# Fitting a minibinder to a bacterial GIY-YIG protein

The surface we will look at belongs to a bacterial GIY-YIG domain-containing protein. The patch covered by the binder was mostly helical, with a stretch of strand alongside. It was rich in arginine and lysine, whose charged tips can pair with acids and whose long stems can support hydrophobic side chains.

Here is the target: MWFVYILKSKQHNKSYVGCTNDIIRRLHEHNAGQGAYTNRYKPWGLIKSETYSTYIEARRREAFLKTGAGRKELKSIFDSL

And here is the starting minibinder, 66 residues long: QTLRDRLIARLVEMLERLAAEGSEPRNRAAIDFVMDNVLADLDPDENDPETVARLRRGMEILEAAQ

Predicted starting complex, target first:
């Protein structure tokens, strides 16, 4: 099972999208400072996850959410919360 | 539309093409590297020269994988 996860910084107006088979471990890694961007804006909270049966489907969704069109979708998601 | 956004869109097109080709083991390694090392750590609000250079290196990696 593969997950596309969407994080929101608890202290900044920043978001992050990733893909993993273990959301709890990955969130912990980001909050421990792995990655320059995610370290800069930690701590992070999990806002939403999406489940995919295949690795490739999850990676395609992750990649889309990093485009301009995907970022518009993220904004819509955040605005609806 | 910034240069960064155009480069990301191009990278995503290349990733989708590689994922569709069915020659998965080599393509998967290239996809993983670019997703985890080029795209994963981008600040969506920054458009600095180092970020652009990193995106261009990602495109080179995907081209070499074809």
């Amino acid at each position: 099972m593969w997950f596309v996860y969407i994080l929101k910084s608890k202290q900044h107006n920043k978001s992050y999208v990733g893909c993993t088979n273990d959301i709890i471990r990955r969130l912990h890694e980001h909050n421990a400072g792995q990655g320059a961007y995610t370290n800069r804006y930690k701590p992070w909270g999990l806002i939403k996850s999406e489940t995919y049966s295949t690795y490739i489907e999850a990676r395609r969704r992750e990649a889309f959410l990093k485009t301009g069109a995907g970022r518009k979708e993220l904004k819509s998601i955040f605005d609806s919360l | 539309q910034t240069l960064r956004d155009r480069l990301i869109a191009r990278l995503v097109e290349m990733l989708e093409r590689l994922a569709a080709e069915g020659s998965e083991p080599r393509n998967r390694a290239a996809i993983d590297f670019v997703m985890d090392n080029v795209l994963a750590d981008l600040d969506p609000d920054e458009n600095d020269p180092e970020t652009v250079a990193r995106l261009r290196r990602g495109m080179e990696i995907l081209e070499a994988a074809q």

All structures and binding changes came from a computational model, and none was measured. Each mutant was built on the running best and compared with it.

## The second helix and its surroundings

When M went to F at position 35, the binder's predicted affinity climbed. Both side chains lay against the target's R59, E62 and A63, so perhaps a rigid ring filled that space better than a flexible methionine. Contacts also rearranged elsewhere, with the binder's R4 gaining a hydrogen bond to the backbone of target K66. F35 was carried forward.

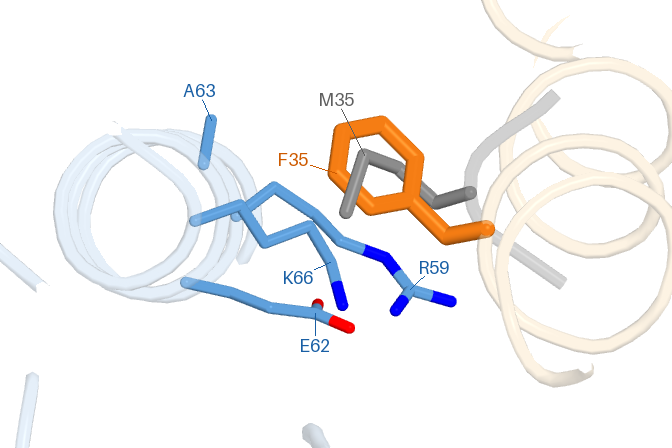
M to F at position 35, with the old side chain gray, the new one orange, and target R59, E62, A63 and K66 blue. Throughout, dashed lines are the polar contacts of just the one model drawn; some don't hold up in repeat predictions, and the text doesn't count them.

The predicted outcome of D to Y at position 32 was a large loss of binding. The aspartate had made a hydrogen bond to target Y55 and a salt bridge to target R59. Tyrosine merely leaned on Y55, and the binder shifted, suggesting that those polar links had helped position it.

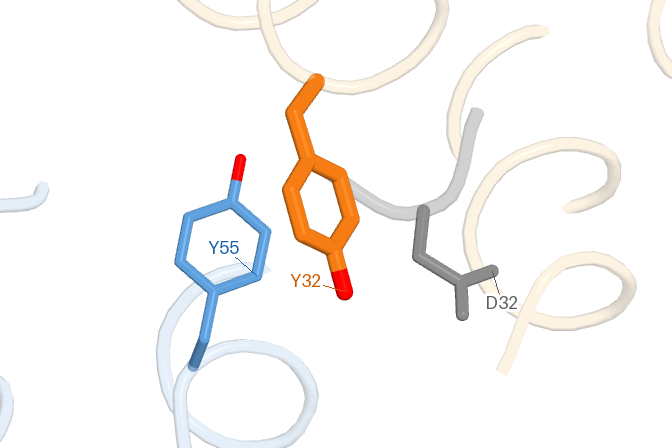
D to Y at position 32 beside target Y55, with the old binder laid onto the new pose.

With A to R at position 20, over on the first helix, the modelled complex seemed about as tightly bound. Neither residue kept steady contact with the target, and alanine stayed.

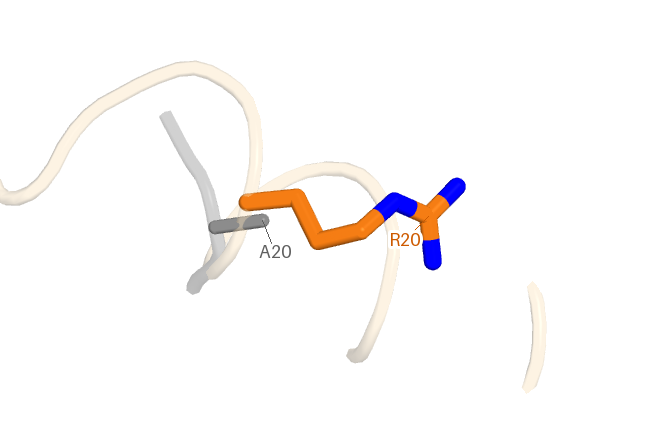
A to R at position 20, with no target residue near enough to draw.

Back on the second helix, D to E at position 32 was a predicted regression from the running best. Glutamate rested against target Y55 and hydrogen-bonded to it through the binder's backbone, but the salt bridge to target R59 was gone. Since the charge was unchanged, aspartate's shorter reach probably mattered.

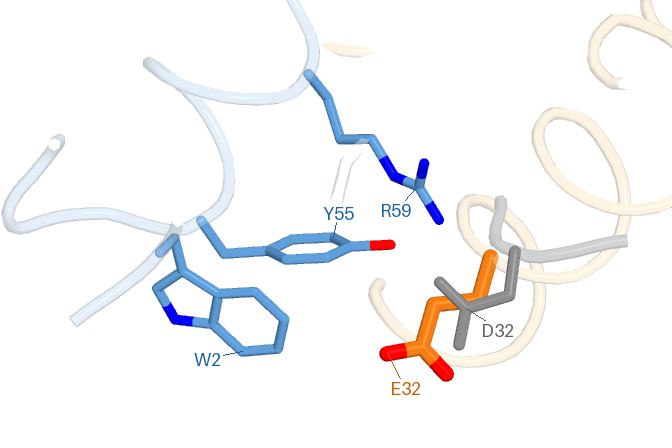
D to E at position 32, with target W2, Y55 and R59.

## The loop and the helix leading into it

For D to G at position 43, the prediction was a large gain of affinity. This loop aspartate had paired with target K14 and touched target Y37, whereas glycine only grazed target R71. Elsewhere, binder D36 gained a salt bridge to target R26, and binder L39 gained packing and a backbone hydrogen bond with target K66. Glycine's flexibility may have let these neighbours settle. The running best now carried F35 and G43.

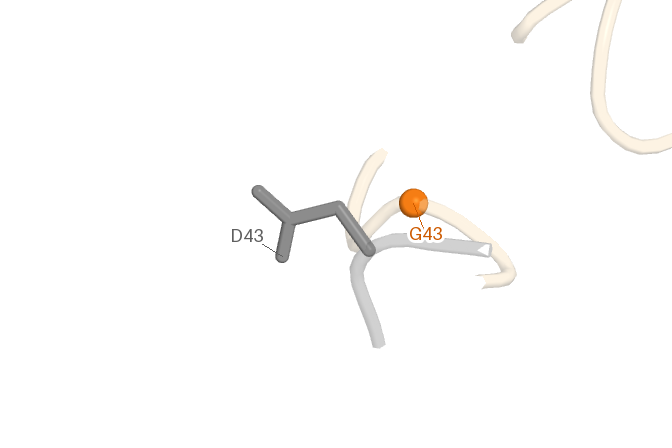
D to G at position 43, with the old binder laid onto the new pose and no target residue close enough to draw.

When F went to Q at position 35, predicted affinity fell steeply. The ring had covered target R59, E62 and A63, but with glutamine the binder could not be placed reliably. That left no new contacts to inspect, though a polar amide was plausibly a poor substitute for a hydrophobic ring.

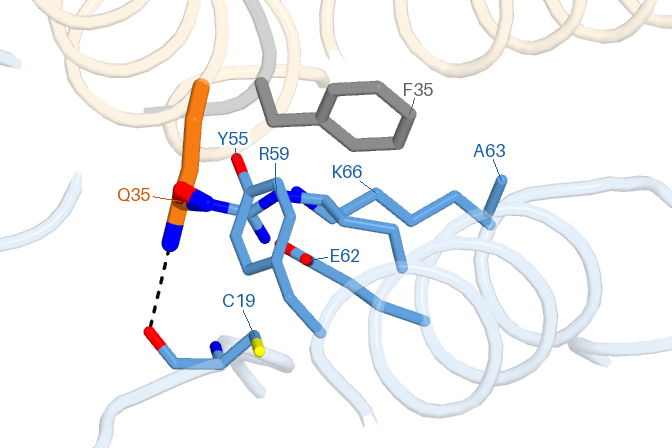
F to Q at position 35, with target residues including R59, E62, A63 and K66.

The computed outcome of P to Y at position 44 was a heavy loss of binding. Proline had only brushed target R71. Tyrosine reached target S15, but the bridge from binder D36 to target R26 disappeared. Proline may have been shaping the loop in a way that the new contacts could not repay.

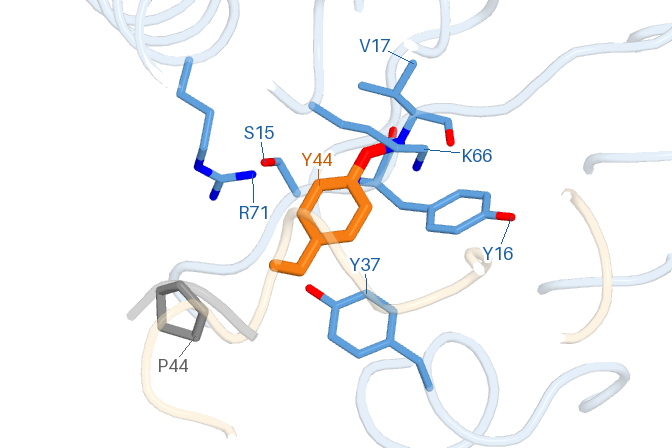
P to Y at position 44 near target S15, Y16, Y37 and R71, with the old binder laid onto the new pose.

With F to Y at position 35, the modelled complex seemed far more loosely bound. Tyrosine still lay on target R59 and hydrogen-bonded to its backbone, but gave up packing against target E62 and A63. Taken with the glutamine mutant, this suggested a site poorly suited to polar groups, even one added hydroxyl.

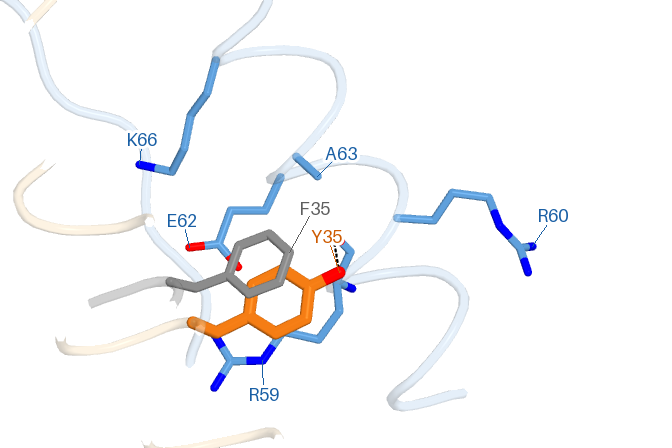
F to Y at position 35, with target R59, R60, E62, A63 and K66.

## Along the first helix

L to A at position 18 was a predicted improvement on the running best. Leucine had made no lasting target contact, and alanine scarcely reached target I56. However, binder P25 now settled against target Y55 and I56, and the backbone of binder F35 bonded to target K66, while binder I31 lost contacts. Removing bulk may have let the helices reseat. A18 joined F35 and G43.

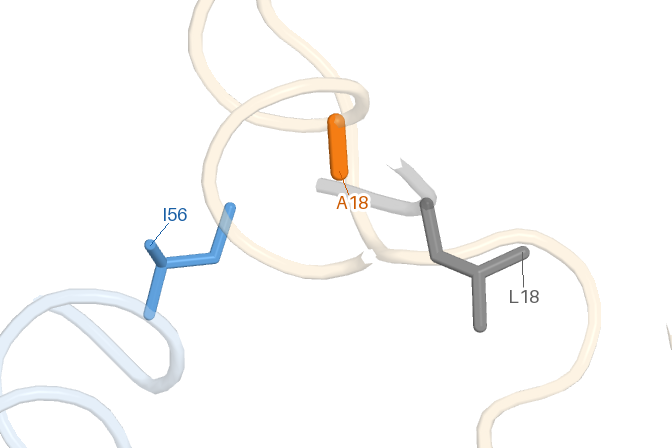
L to A at position 18 near target I56, with the old binder laid onto the new pose.

For E to D at position 16, the prediction was essentially unchanged affinity. Both acids formed a salt bridge with target R60, so length seemed less critical here than at position 32. Glutamate stayed.

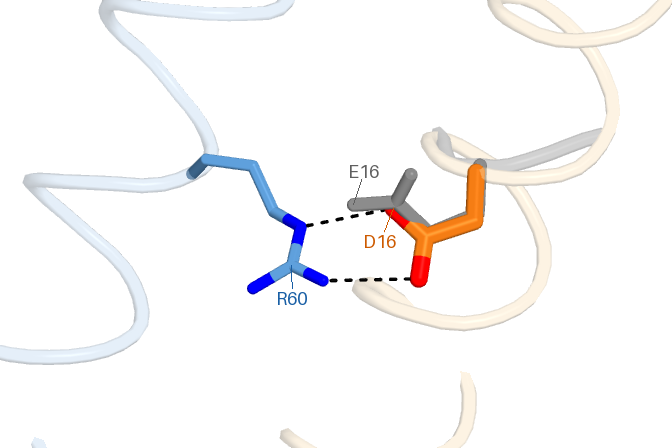
E to D at position 16, with target R60.

## Where the loop met the strand

When A went to D at position 40, predicted affinity was preserved. Either residue sat against target Y16 and Y37, and the added charge found no salt bridge. Binder D36 lost its link to target R26, so that link alone apparently did not decide the outcome. Alanine was kept.

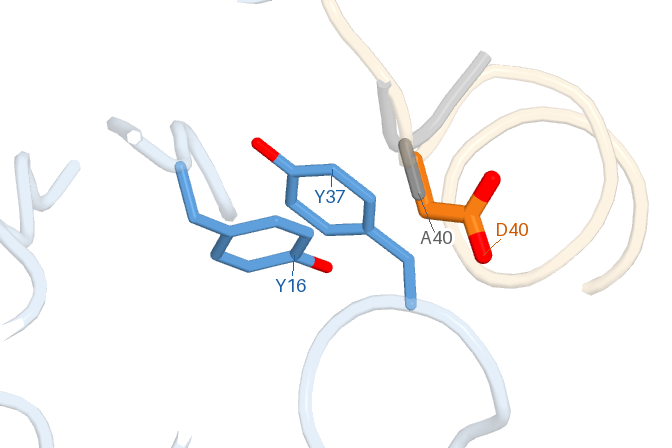
A to D at position 40, with target Y16 and Y37.

The outcome of L to M at position 42 was no real change in computed binding. Leucine had touched target S15, Y16 and K66, while methionine touched target V17, K66 and R71. The hydrogen bond from this position's backbone to R71 survived. It looked like an even hydrophobic trade, and leucine remained.

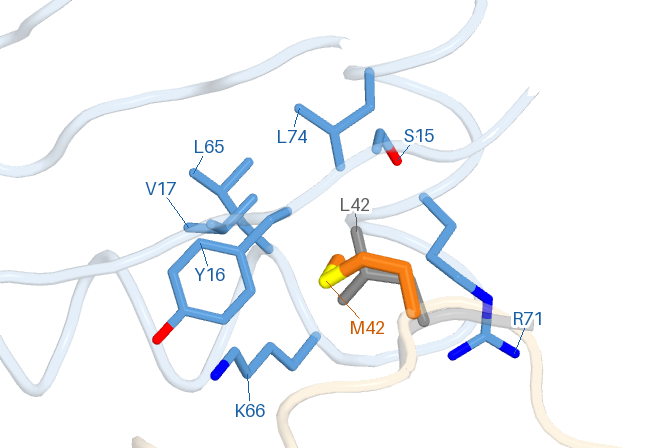
L to M at position 42, with target residues including S15, Y16, V17, K66 and R71.

## Across the helical face

With I to Q at position 8, on the first helix, the modelled complex seemed more loosely bound. Isoleucine had nestled against target A63, K66 and T67. Glutamine kept only the K66 packing, and its new hydrogen bond to the A63 backbone apparently did not compensate.

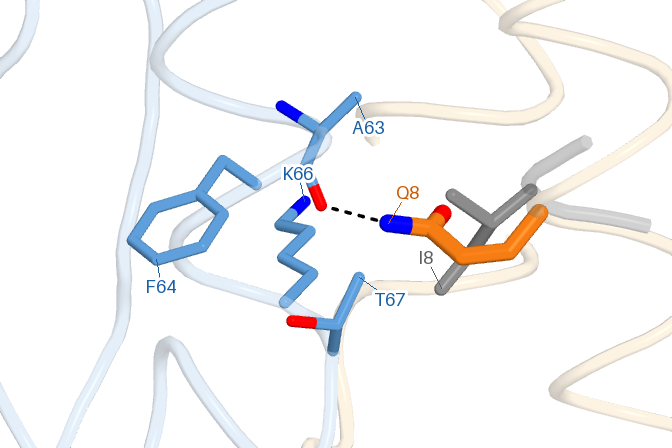
I to Q at position 8, with target A63, F64, K66 and T67.

Further along that helix, A to L at position 19 was a large predicted regression from the running best. Alanine had rested on target I56. Leucine reached target R59 as well, but the binder moved, and its I8 lost hold of target A63 and K66. The extra bulk probably pushed the helix out of place.

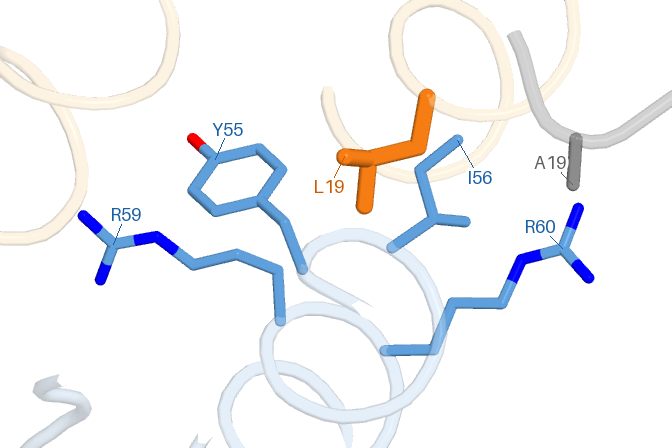
A to L at position 19 near target Y55, I56, R59 and R60, with the old binder laid onto the new pose.

For R to V at position 28, on the second helix, the prediction was no appreciable change in affinity. Arginine had lain against target W2 and Y55, and valine kept only Y55, suggesting that the W2 contact contributed little. The mutation was not kept.

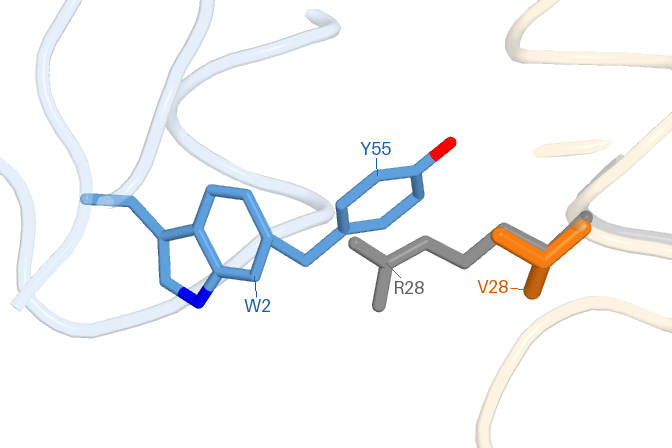
R to V at position 28, with target W2 and Y55.

When A went to G at position 19, predicted affinity held steady. Contact with target I56 became faint, while binder L15 picked up target R60. This position seemed to tolerate shrinking much better than growing. Alanine stayed.

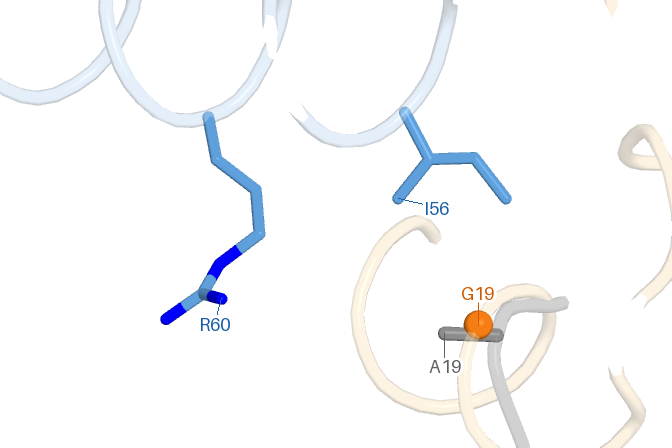
A to G at position 19, with target I56 and R60.

## The interface as a whole

The best design of the series combined M to F at position 35, D to G at position 43 and L to A at position 18. Its predicted binding was far better than the starting design's, and its interface was modelled with confidence.

Here is its sequence: QTLRDRLIARLVEMLERAAAEGSEPRNRAAIDFVFDNVLADLGPDENDPETVARLRRGMEILEAAQ

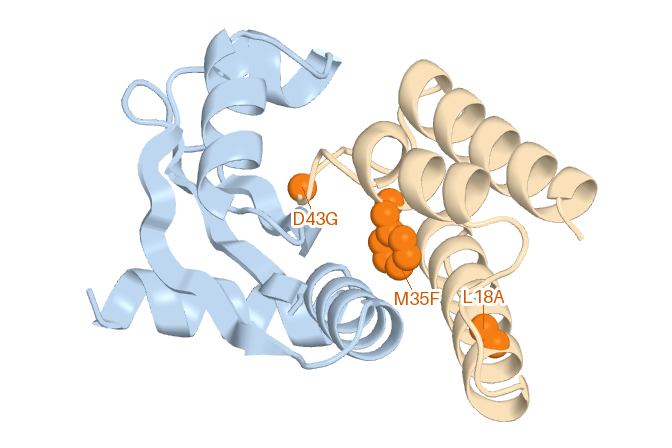
The final complex, with the target pale blue, the binder pale orange, and side chains that differ from the start as orange spheres.

So what did this target want? On the binder's helices, the predictions favored phenylalanine at 35 against target R59, E62 and A63, and isoleucine at 8 against target A63, K66 and T67. They favored aspartate at 32 to link target Y55 and R59, along with small residues at 18 and 19 near target I56. In the binder's loop, they favored glycine at 43 and proline at 44, probably for backbone shape.

There was latitude elsewhere in the binder: either acid at 16, leucine or methionine at 42, and the alternatives tried at 20, 28 and 40. What the predictions advised against was adding polar groups at 8 or 35, a longer side chain at 32, bulk at 19, or tyrosine at 44, even when the mutation offered a new contact.